The target is a mobile element protein from Methanosarcinaceae.

Target sequence: MDDSKEYQLYLEALDEENSAWKRRTAVKRLSEFKTEESLYYLNELIVDRYCIVPDWLKTIAREYYVCLCLEFL

Starting nanobody, numbered sequentially along its chain: QVQLVESGGGSVQAGGSLRLSCAASGSIFIILAMGWYRQAPGKQRELVAAIAPYGSTKYADFVKGRFTISRDNAKNTVYLQMNSLKPEDTAVYYCKALARRRDNPGRLYYYWGQGTQVTVSS

In silico complex, binder last:
Amino acid sequence: MDDSKEYQLYLEALDEENSAWKRRTAVKRLSEFKTEESLYYLNELIVDRYCIVPDWLKTIAREYYVCLCLEFL
Amino acid sequence: QVQLVESGGGSVQAGGSLRLSCAASGSIFIILAMGWYRQAPGKQRELVAAIAPYGSTKYADFVKGRFTISRDNAKNTVYLQMNSLKPEDTAVYYCKALARRRDNPGRLYYYWGQGTQVTVSS
């Protein structure tokens, strides 16, 4: 597993034992890194291949993801 | 490999309309964003409009509501509807894409089209 800060924030967002505030903050901080890994992990939250990400969090991840995509273009 | 092909350019009188298309093809895993840039002779290439997944768009200030960017995800195609064209819109219009490839999906790649000429006469 990658030990990056982006990966740690992704895990914080996935952790359903964390408060909604902590999960939302993790996604925001993940996007603020503005790296290829930021884009990768934001997309992983949206794709949600194991069906474990709640819709409210996917919506937040999508908003940050599209802004970051436009920034990277 | 990935290739962008623009079409729809041409000559038009001021006040007229044109619709540009840009189709992406090749070993694409996902397109993160597409957009249009333009370059007039002696000037730097500048952003015109961009579109991201889920319909989010961005326009340069000079567009002032005259152009509309849209996409057809099934065709990996982006469009630029250009209305109320002015002589200062005369430029080569380039399509740009930010994508991940199937053969290396961990990396980001930028692609440019070869450009299509738009000429607006008085």
């Amino acid at each position: 597993m990658d030990d990056s800060k982006e990966y740690q924030l992704y895990l914080e967002a996935l952790d359903e034992e964390n408060s909604a505030w902590k999960r939302r903050t993790a996604v925001k901080r993940l996007s603020e890194f503005k790296t290829e890994e930021s884009l990768y992990y934001l997309n992983e939250l949206i794709v949600d291949r194991y069906c474990i990400v709640p819709d409210w969090l996917k919506t937040i991840a999508r908003e940050y993801y599209v802004c970051l995509c436009l920034e990277f273009l | 490999q990935v290739q962008l092909v623009e079409s729809g350019g041409g000559s038009v009188q001021a006040g007229g309309s044109l619709r540009l298309s840009c189709a992406a093809s090749g070993s694409i895993f996902i397109i993160l964003a597409m957009g249009w840039y333009r370059q007039a002779p002696g000037k730097q290439r500048e952003l015109v409009a961009a579109i991201a997944p889920y319909g989010s768009t961005k326009y340069a200030d000079f567009v002032k509501g005259r152009f509309t960017i849209s996409r057809d995800n099934a065709k990996n195609t982006v469009y630029l509807q250009m209305n109320s064209l002015k002589p200062e819109d005369t430029a080569v219009y380039y399509c740009k894409a930010l994508a991940r490839r199937r053969d290396n999906p961990g990396r980001l790649y930028y692609y440019w089209g070869q450009g299509t000429q738009v000429t607006v006469s008085s």

Every structure and outcome below is computed rather than measured.

In the predictions, G106R appears to boost binding. Gly106, in the binder's CDR3, only grazes target Glu36. Arginine forms salt bridges with target Asp2 and Glu37, lies against Tyr40 and hydrogen-bonds to Tyr41. Its long, positively charged side chain seems well matched to this acidic and aromatic patch, although packing elsewhere also shifts. This variant becomes the incumbent, the design on which further swaps are made.

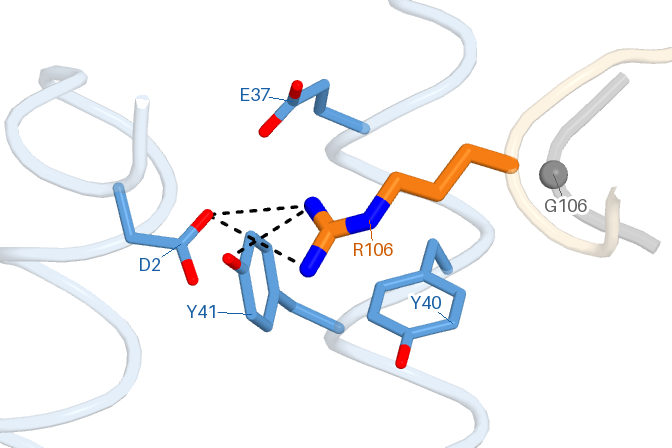
G106R beside target Asp2, Glu37, Tyr40 and Tyr41, with the old side chain gray, the new one orange and target residues blue. Only one of the repeated predictions is pictured each time, with dashes for its possible hydrogen bonds; the text goes by what most predictions agree on, which may be fewer bonds.

With S56Y in CDR2, modelled binding holds steady. Tyrosine rests against target Val66, which serine hardly reaches, but binder Lys58 loses contact with target Leu70. The gains and losses may cancel, and the incumbent keeps Ser56.

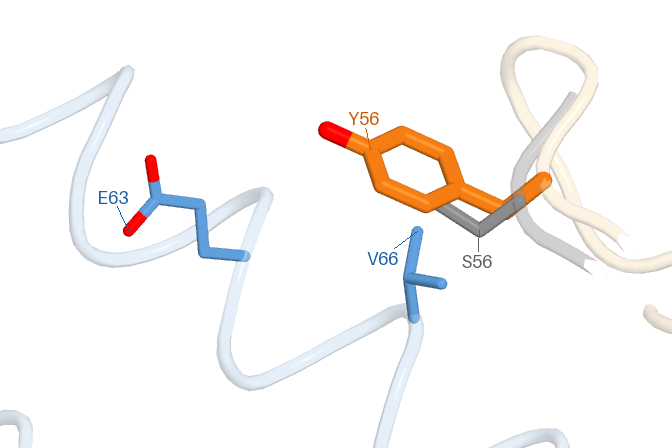
S56Y beside target Glu63 and Val66.

Together, P53S and R106G are expected to impair binding. In CDR2, Pro53 sits against target Tyr65 and Cys69, whereas serine only skims the surface. Returning to Gly106 also removes the salt bridges to target Asp2 and Glu37. That reversal undoes an earlier gain, so the serine's own cost is unclear. Neither swap is kept.

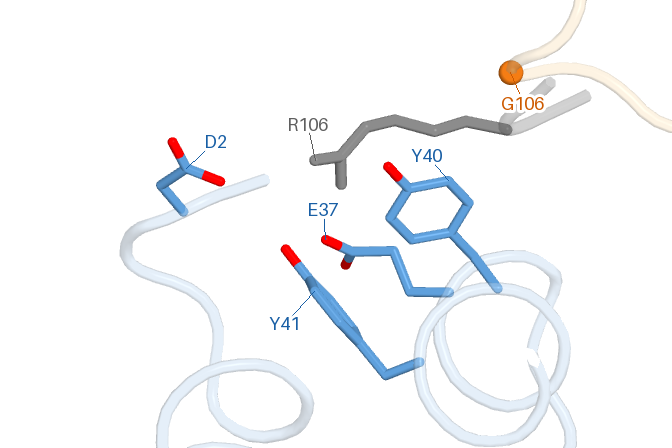
R106G beside target Asp2, Glu37, Tyr40 and Tyr41.

Bearing L32Y in CDR1, the binder is predicted to bind far less strongly. Tyrosine presses against target Leu39, Tyr65 and Cys69, where leucine makes only light contact. However, binder Arg106 loses its hold on target Tyr40 and Tyr41, suggesting that the bulky ring shifts the binder away from more valuable interactions. Leu32 stays.

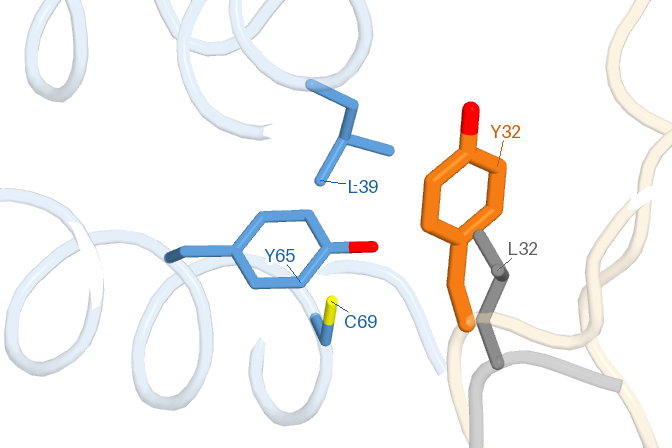
L32Y beside target Leu39, Tyr65 and Cys69.

As modelled, the CDR3 pair R102V and Y110T appears to boost binding. Position 102 has no stable target contact before or after. Threonine gives up Tyr110's packing and backbone hydrogen bond with target Phe72, while binder Leu98 gains contact with that ring. These contacts do not readily explain the gain, and neither swap can be credited alone. Both enter the incumbent.

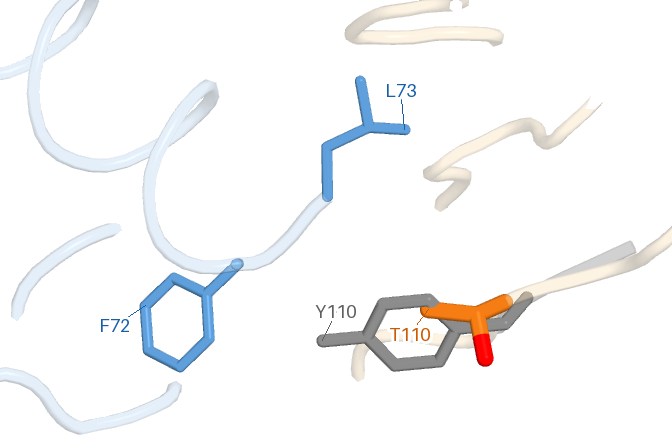
Y110T beside target Phe72 and Leu73.

When G55D is tried, computed binding is about the same. Neither glycine nor aspartate at this CDR2 position engages the target consistently. The neighboring Tyr54 and Ser56 settle against target Val66 without evident benefit, and the swap is dropped.

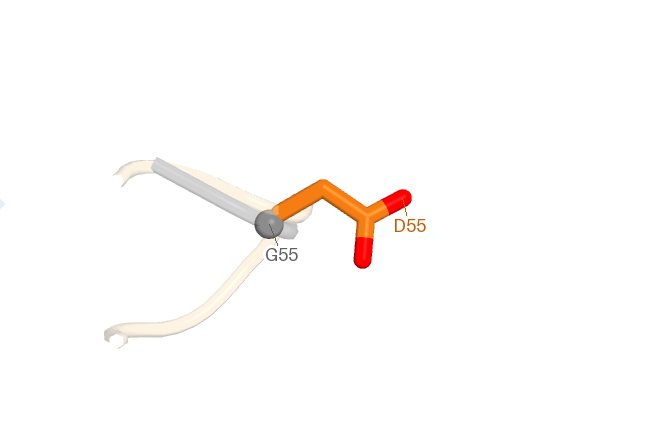
G55D, with no target residue near enough to draw.

Combining G35K and Y54L is expected to impair binding severely. In CDR1, Lys35 reaches the backbone of target Leu70 and Leu73, making hydrogen bonds that glycine lacks, but the binder's framework Tyr37 loses its own bond to Leu73. In CDR2, Leu54 retains the tyrosine's contact with target Arg62 and adds Val66. Lysine may crowd the end of the target chain, though the two effects cannot be separated. The incumbent stands.

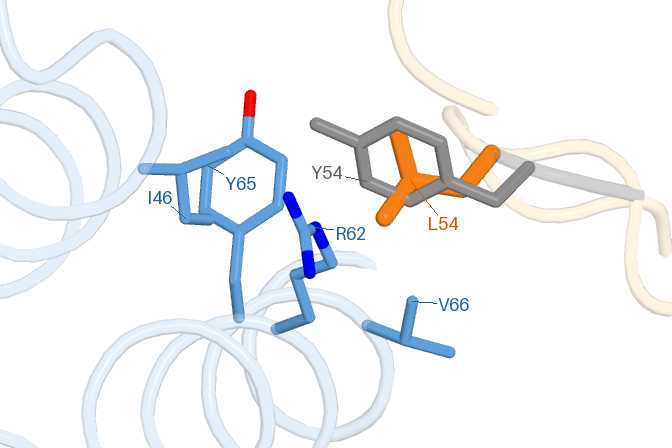
Y54L beside target Ile46, Arg62, Tyr65 and Val66.

Carrying A97P and R100G in CDR3, the binder is predicted to bind much more weakly. Ala97 and Arg100 only brush target Leu73 and Tyr65, respectively. The variant cannot be placed reliably on the target, so its contacts are unknown. Proline restricts a backbone and glycine loosens it, which could disturb the loop's shape. Both swaps are discarded.

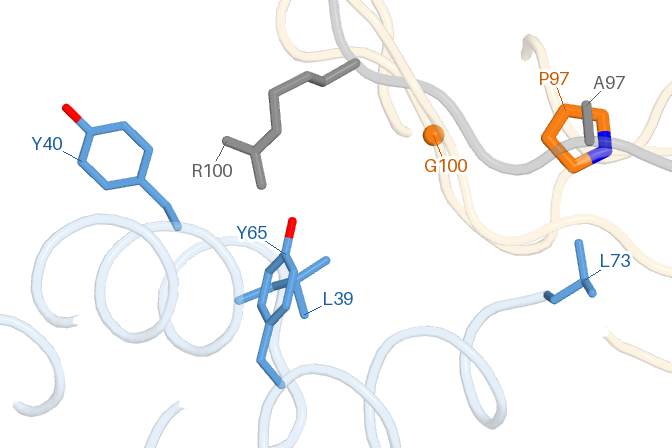
A97P and R100G laid onto the earlier design's pose, with target Leu39, Tyr40, Tyr65 and Leu73.

In the predictions, T110W appears to be neutral. Tryptophan restores the hydrogen bond to the backbone of target Phe72 and lies against both Phe72 and Leu73, while binder Leu98 loses Phe72. An aromatic residue at 110 may therefore compete with Leu98 for the same surface. Thr110 remains.

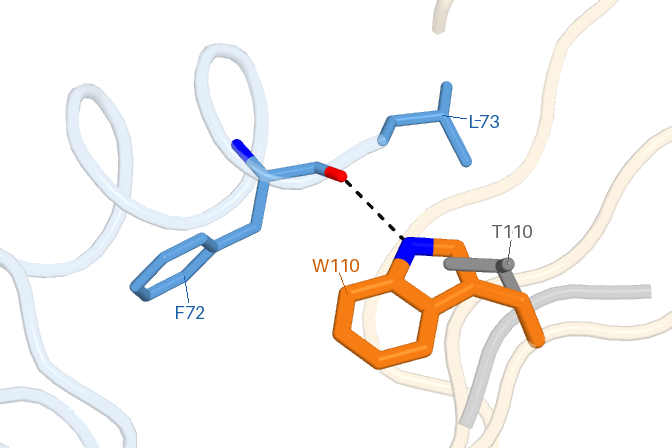
T110W beside target Phe72 and Leu73.

With M34F in CDR1, modelled binding holds steady. Methionine and phenylalanine both make only glancing contact with target Leu73, and no other contacts change. The ring seems to offer the interface nothing new, so Met34 stays.

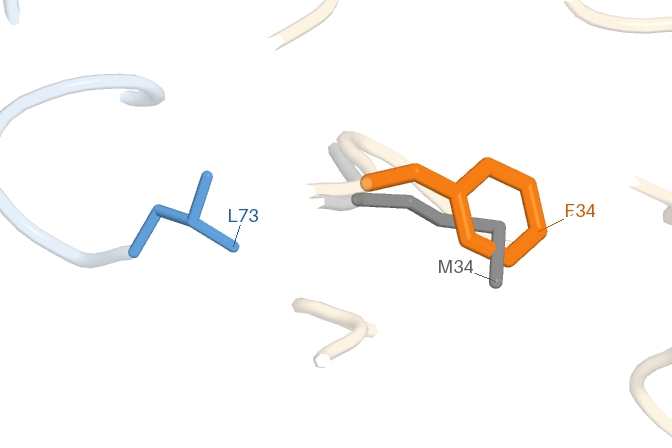
M34F beside target Leu73.

S56V together with R100K is expected to improve binding. Valine gives CDR2 a compact hydrophobic contact with target Val66, which binder Tyr54 now also meets. In CDR3, position 100 trades a faint contact with target Tyr65 for one with Asn43. Snugger packing around Val66 is a plausible cause, but Tyr56 reached it without benefit, and the lysine may contribute. Both swaps join the incumbent.

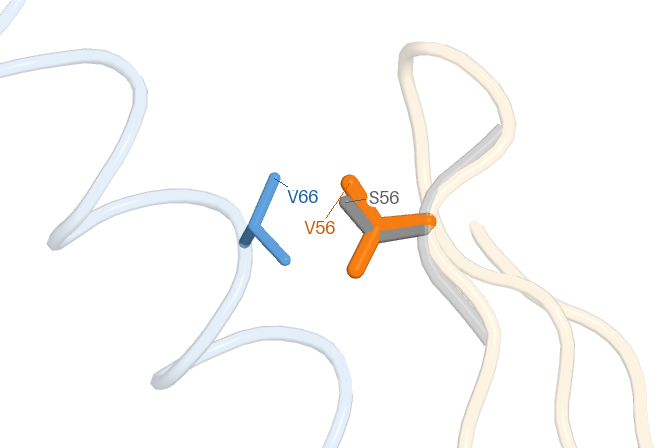
S56V beside target Val66.

Bearing L108R in CDR3, the binder is predicted to bind less strongly. Leu108 nestles against target Glu36, Leu39 and Phe72. Arginine keeps the backbone hydrogen bond to Glu36 and adds a salt bridge there, but loses Leu39. Hydrophobic fit apparently matters more here than an extra charge pair, and leucine is retained.

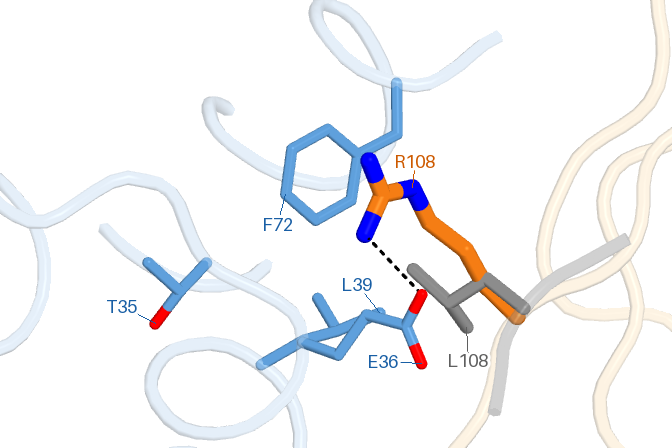
L108R beside target Thr35, Glu36, Leu39 and Phe72.

As modelled, L98R with R106K appears to compromise binding badly. Lys106 preserves the arginine's types of contact. Arg98 gains a hydrogen bond to the backbone of target Phe72 but loses leucine's contact with Cys69, and binder Arg107 loses its salt bridge to target Glu36. Placing a charge in a hydrophobic patch is the likelier problem, though neither swap is tested alone. The incumbent is unchanged.

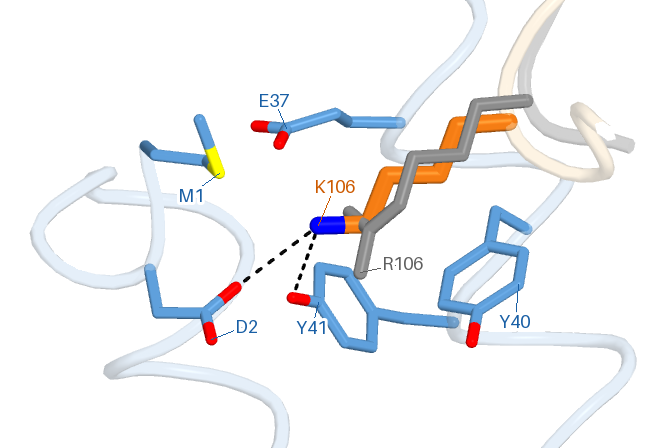
R106K beside target Asp2, Glu37, Tyr40 and Tyr41.

When Y54Q and P105K are tried, computed binding drops. Gln54 still meets target Arg62 but lacks the tyrosine's contact with Val66. In CDR3, Lys105 scarcely reaches target Tyr40, against which proline rests. Each swap replaces a ring with a flexible polar side chain, and either loss of packing could matter. Neither is carried forward.

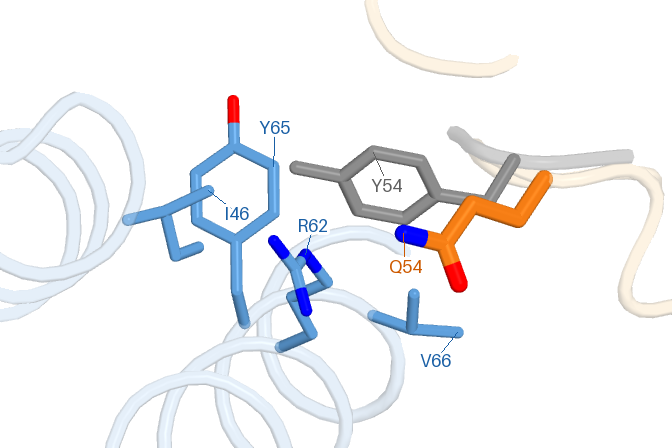
Y54Q beside target Ile46, Arg62, Tyr65 and Val66.

The CDR3 swaps K96T and R106G are expected to impair binding greatly. Threonine still touches target Leu73 but lacks lysine's hydrogen bond to its backbone. Glycine again forfeits the bonds to target Asp2, Glu37 and Tyr41. Weakening two separate polar anchors at once may explain the size of the drop, and the variant is set aside.

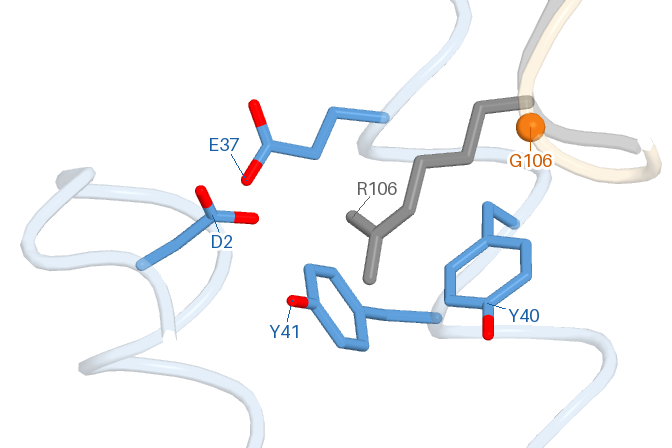
R106G beside target Asp2, Glu37, Tyr40 and Tyr41.

Carrying L108G, the binder is predicted to bind more weakly. The backbone hydrogen bond to target Glu36 survives, but the packing against Glu36, Leu39 and Phe72 disappears, as does binder Arg107's salt bridge. Like the arginine swap at this position, this points to the value of leucine's hydrophobic side chain, which stays.

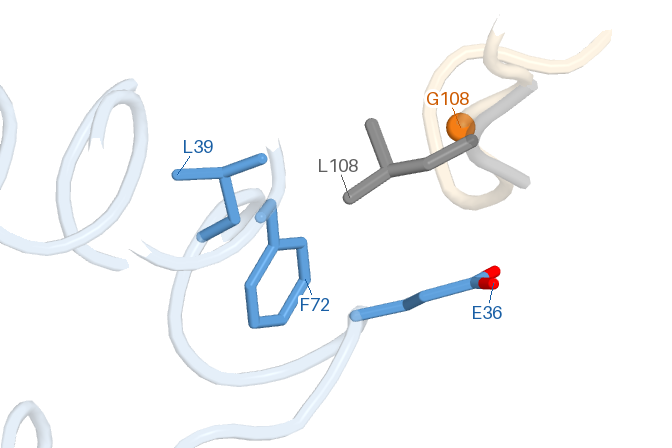
L108G beside target Glu36, Leu39 and Phe72.

In the predictions, G35D with R107L appears to compromise binding severely. In the incumbent, Gly35 lies just within reach of target Leu73, and Arg107 pairs with target Glu36. The variant has no dependable bound arrangement to inspect. Leucine cannot form that salt bridge, and aspartate may be poorly tolerated near Leu73, but both explanations are conjecture. Neither swap is adopted.

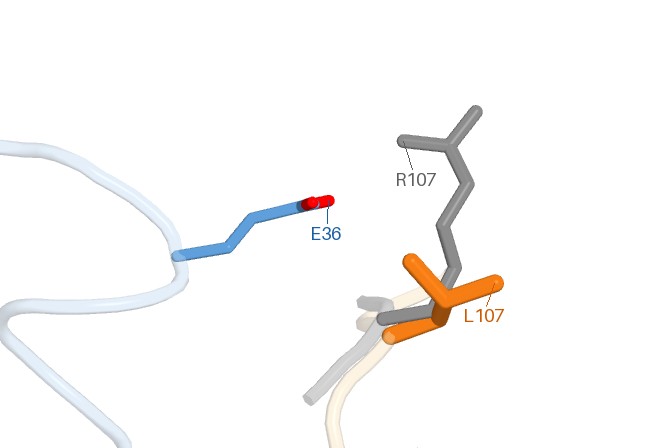
R107L laid onto the earlier design's pose, with target Glu36.

The best design overall carries S56V, R100K, R102V, G106R and Y110T. It is predicted to bind far better than the starting nanobody, and its interface is modelled with confidence.

Final sequence: QVQLVESGGGSVQAGGSLRLSCAASGSIFIILAMGWYRQAPGKQRELVAAIAPYGVTKYADFVKGRFTISRDNAKNTVYLQMNSLKPEDTAVYYCKALAKRVDNPRRLYTYWGQGTQVTVSS

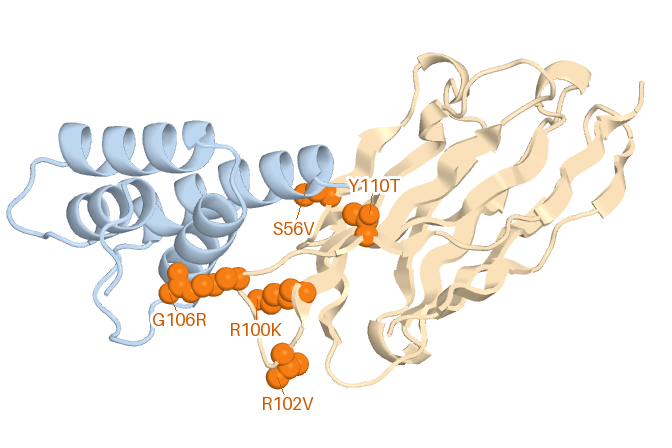
The final complex, with the target pale blue, the binder pale orange and side chains that differ from the start as orange spheres.

For this target, the predictions favor hydrophobic packing held in place by a few polar anchors. The best-supported anchor is binder Arg106, whose reach and positive charge suit target Asp2, Glu37, Tyr40 and Tyr41. Beside it, binder Pro105 rests on target Tyr40 and binder Arg107 pairs with target Glu36. The binder's Lys96 and Tyr37 donate hydrogen bonds to the backbone of target Leu73.

For packing, the predictions favor leucines at binder positions 98 and 108, covering target Leu39, Cys69, Phe72 and Leu73. In CDR2, they favor a combination of Pro53, an aromatic Tyr54 and a compact Val56 along the target helix from Arg62 to Cys69.

They disfavor charge in place of those leucines, stripping the side chain from 106 or 108, and a bulky tyrosine at 32. On the weaker evidence of paired swaps, they also disfavor charged residues at binder position 35 and backbone-altering changes at 97 and 100. Added aromatic bulk at 34, 56 or 110 brings no predicted gain, so a new contact is best judged alongside whatever it displaces.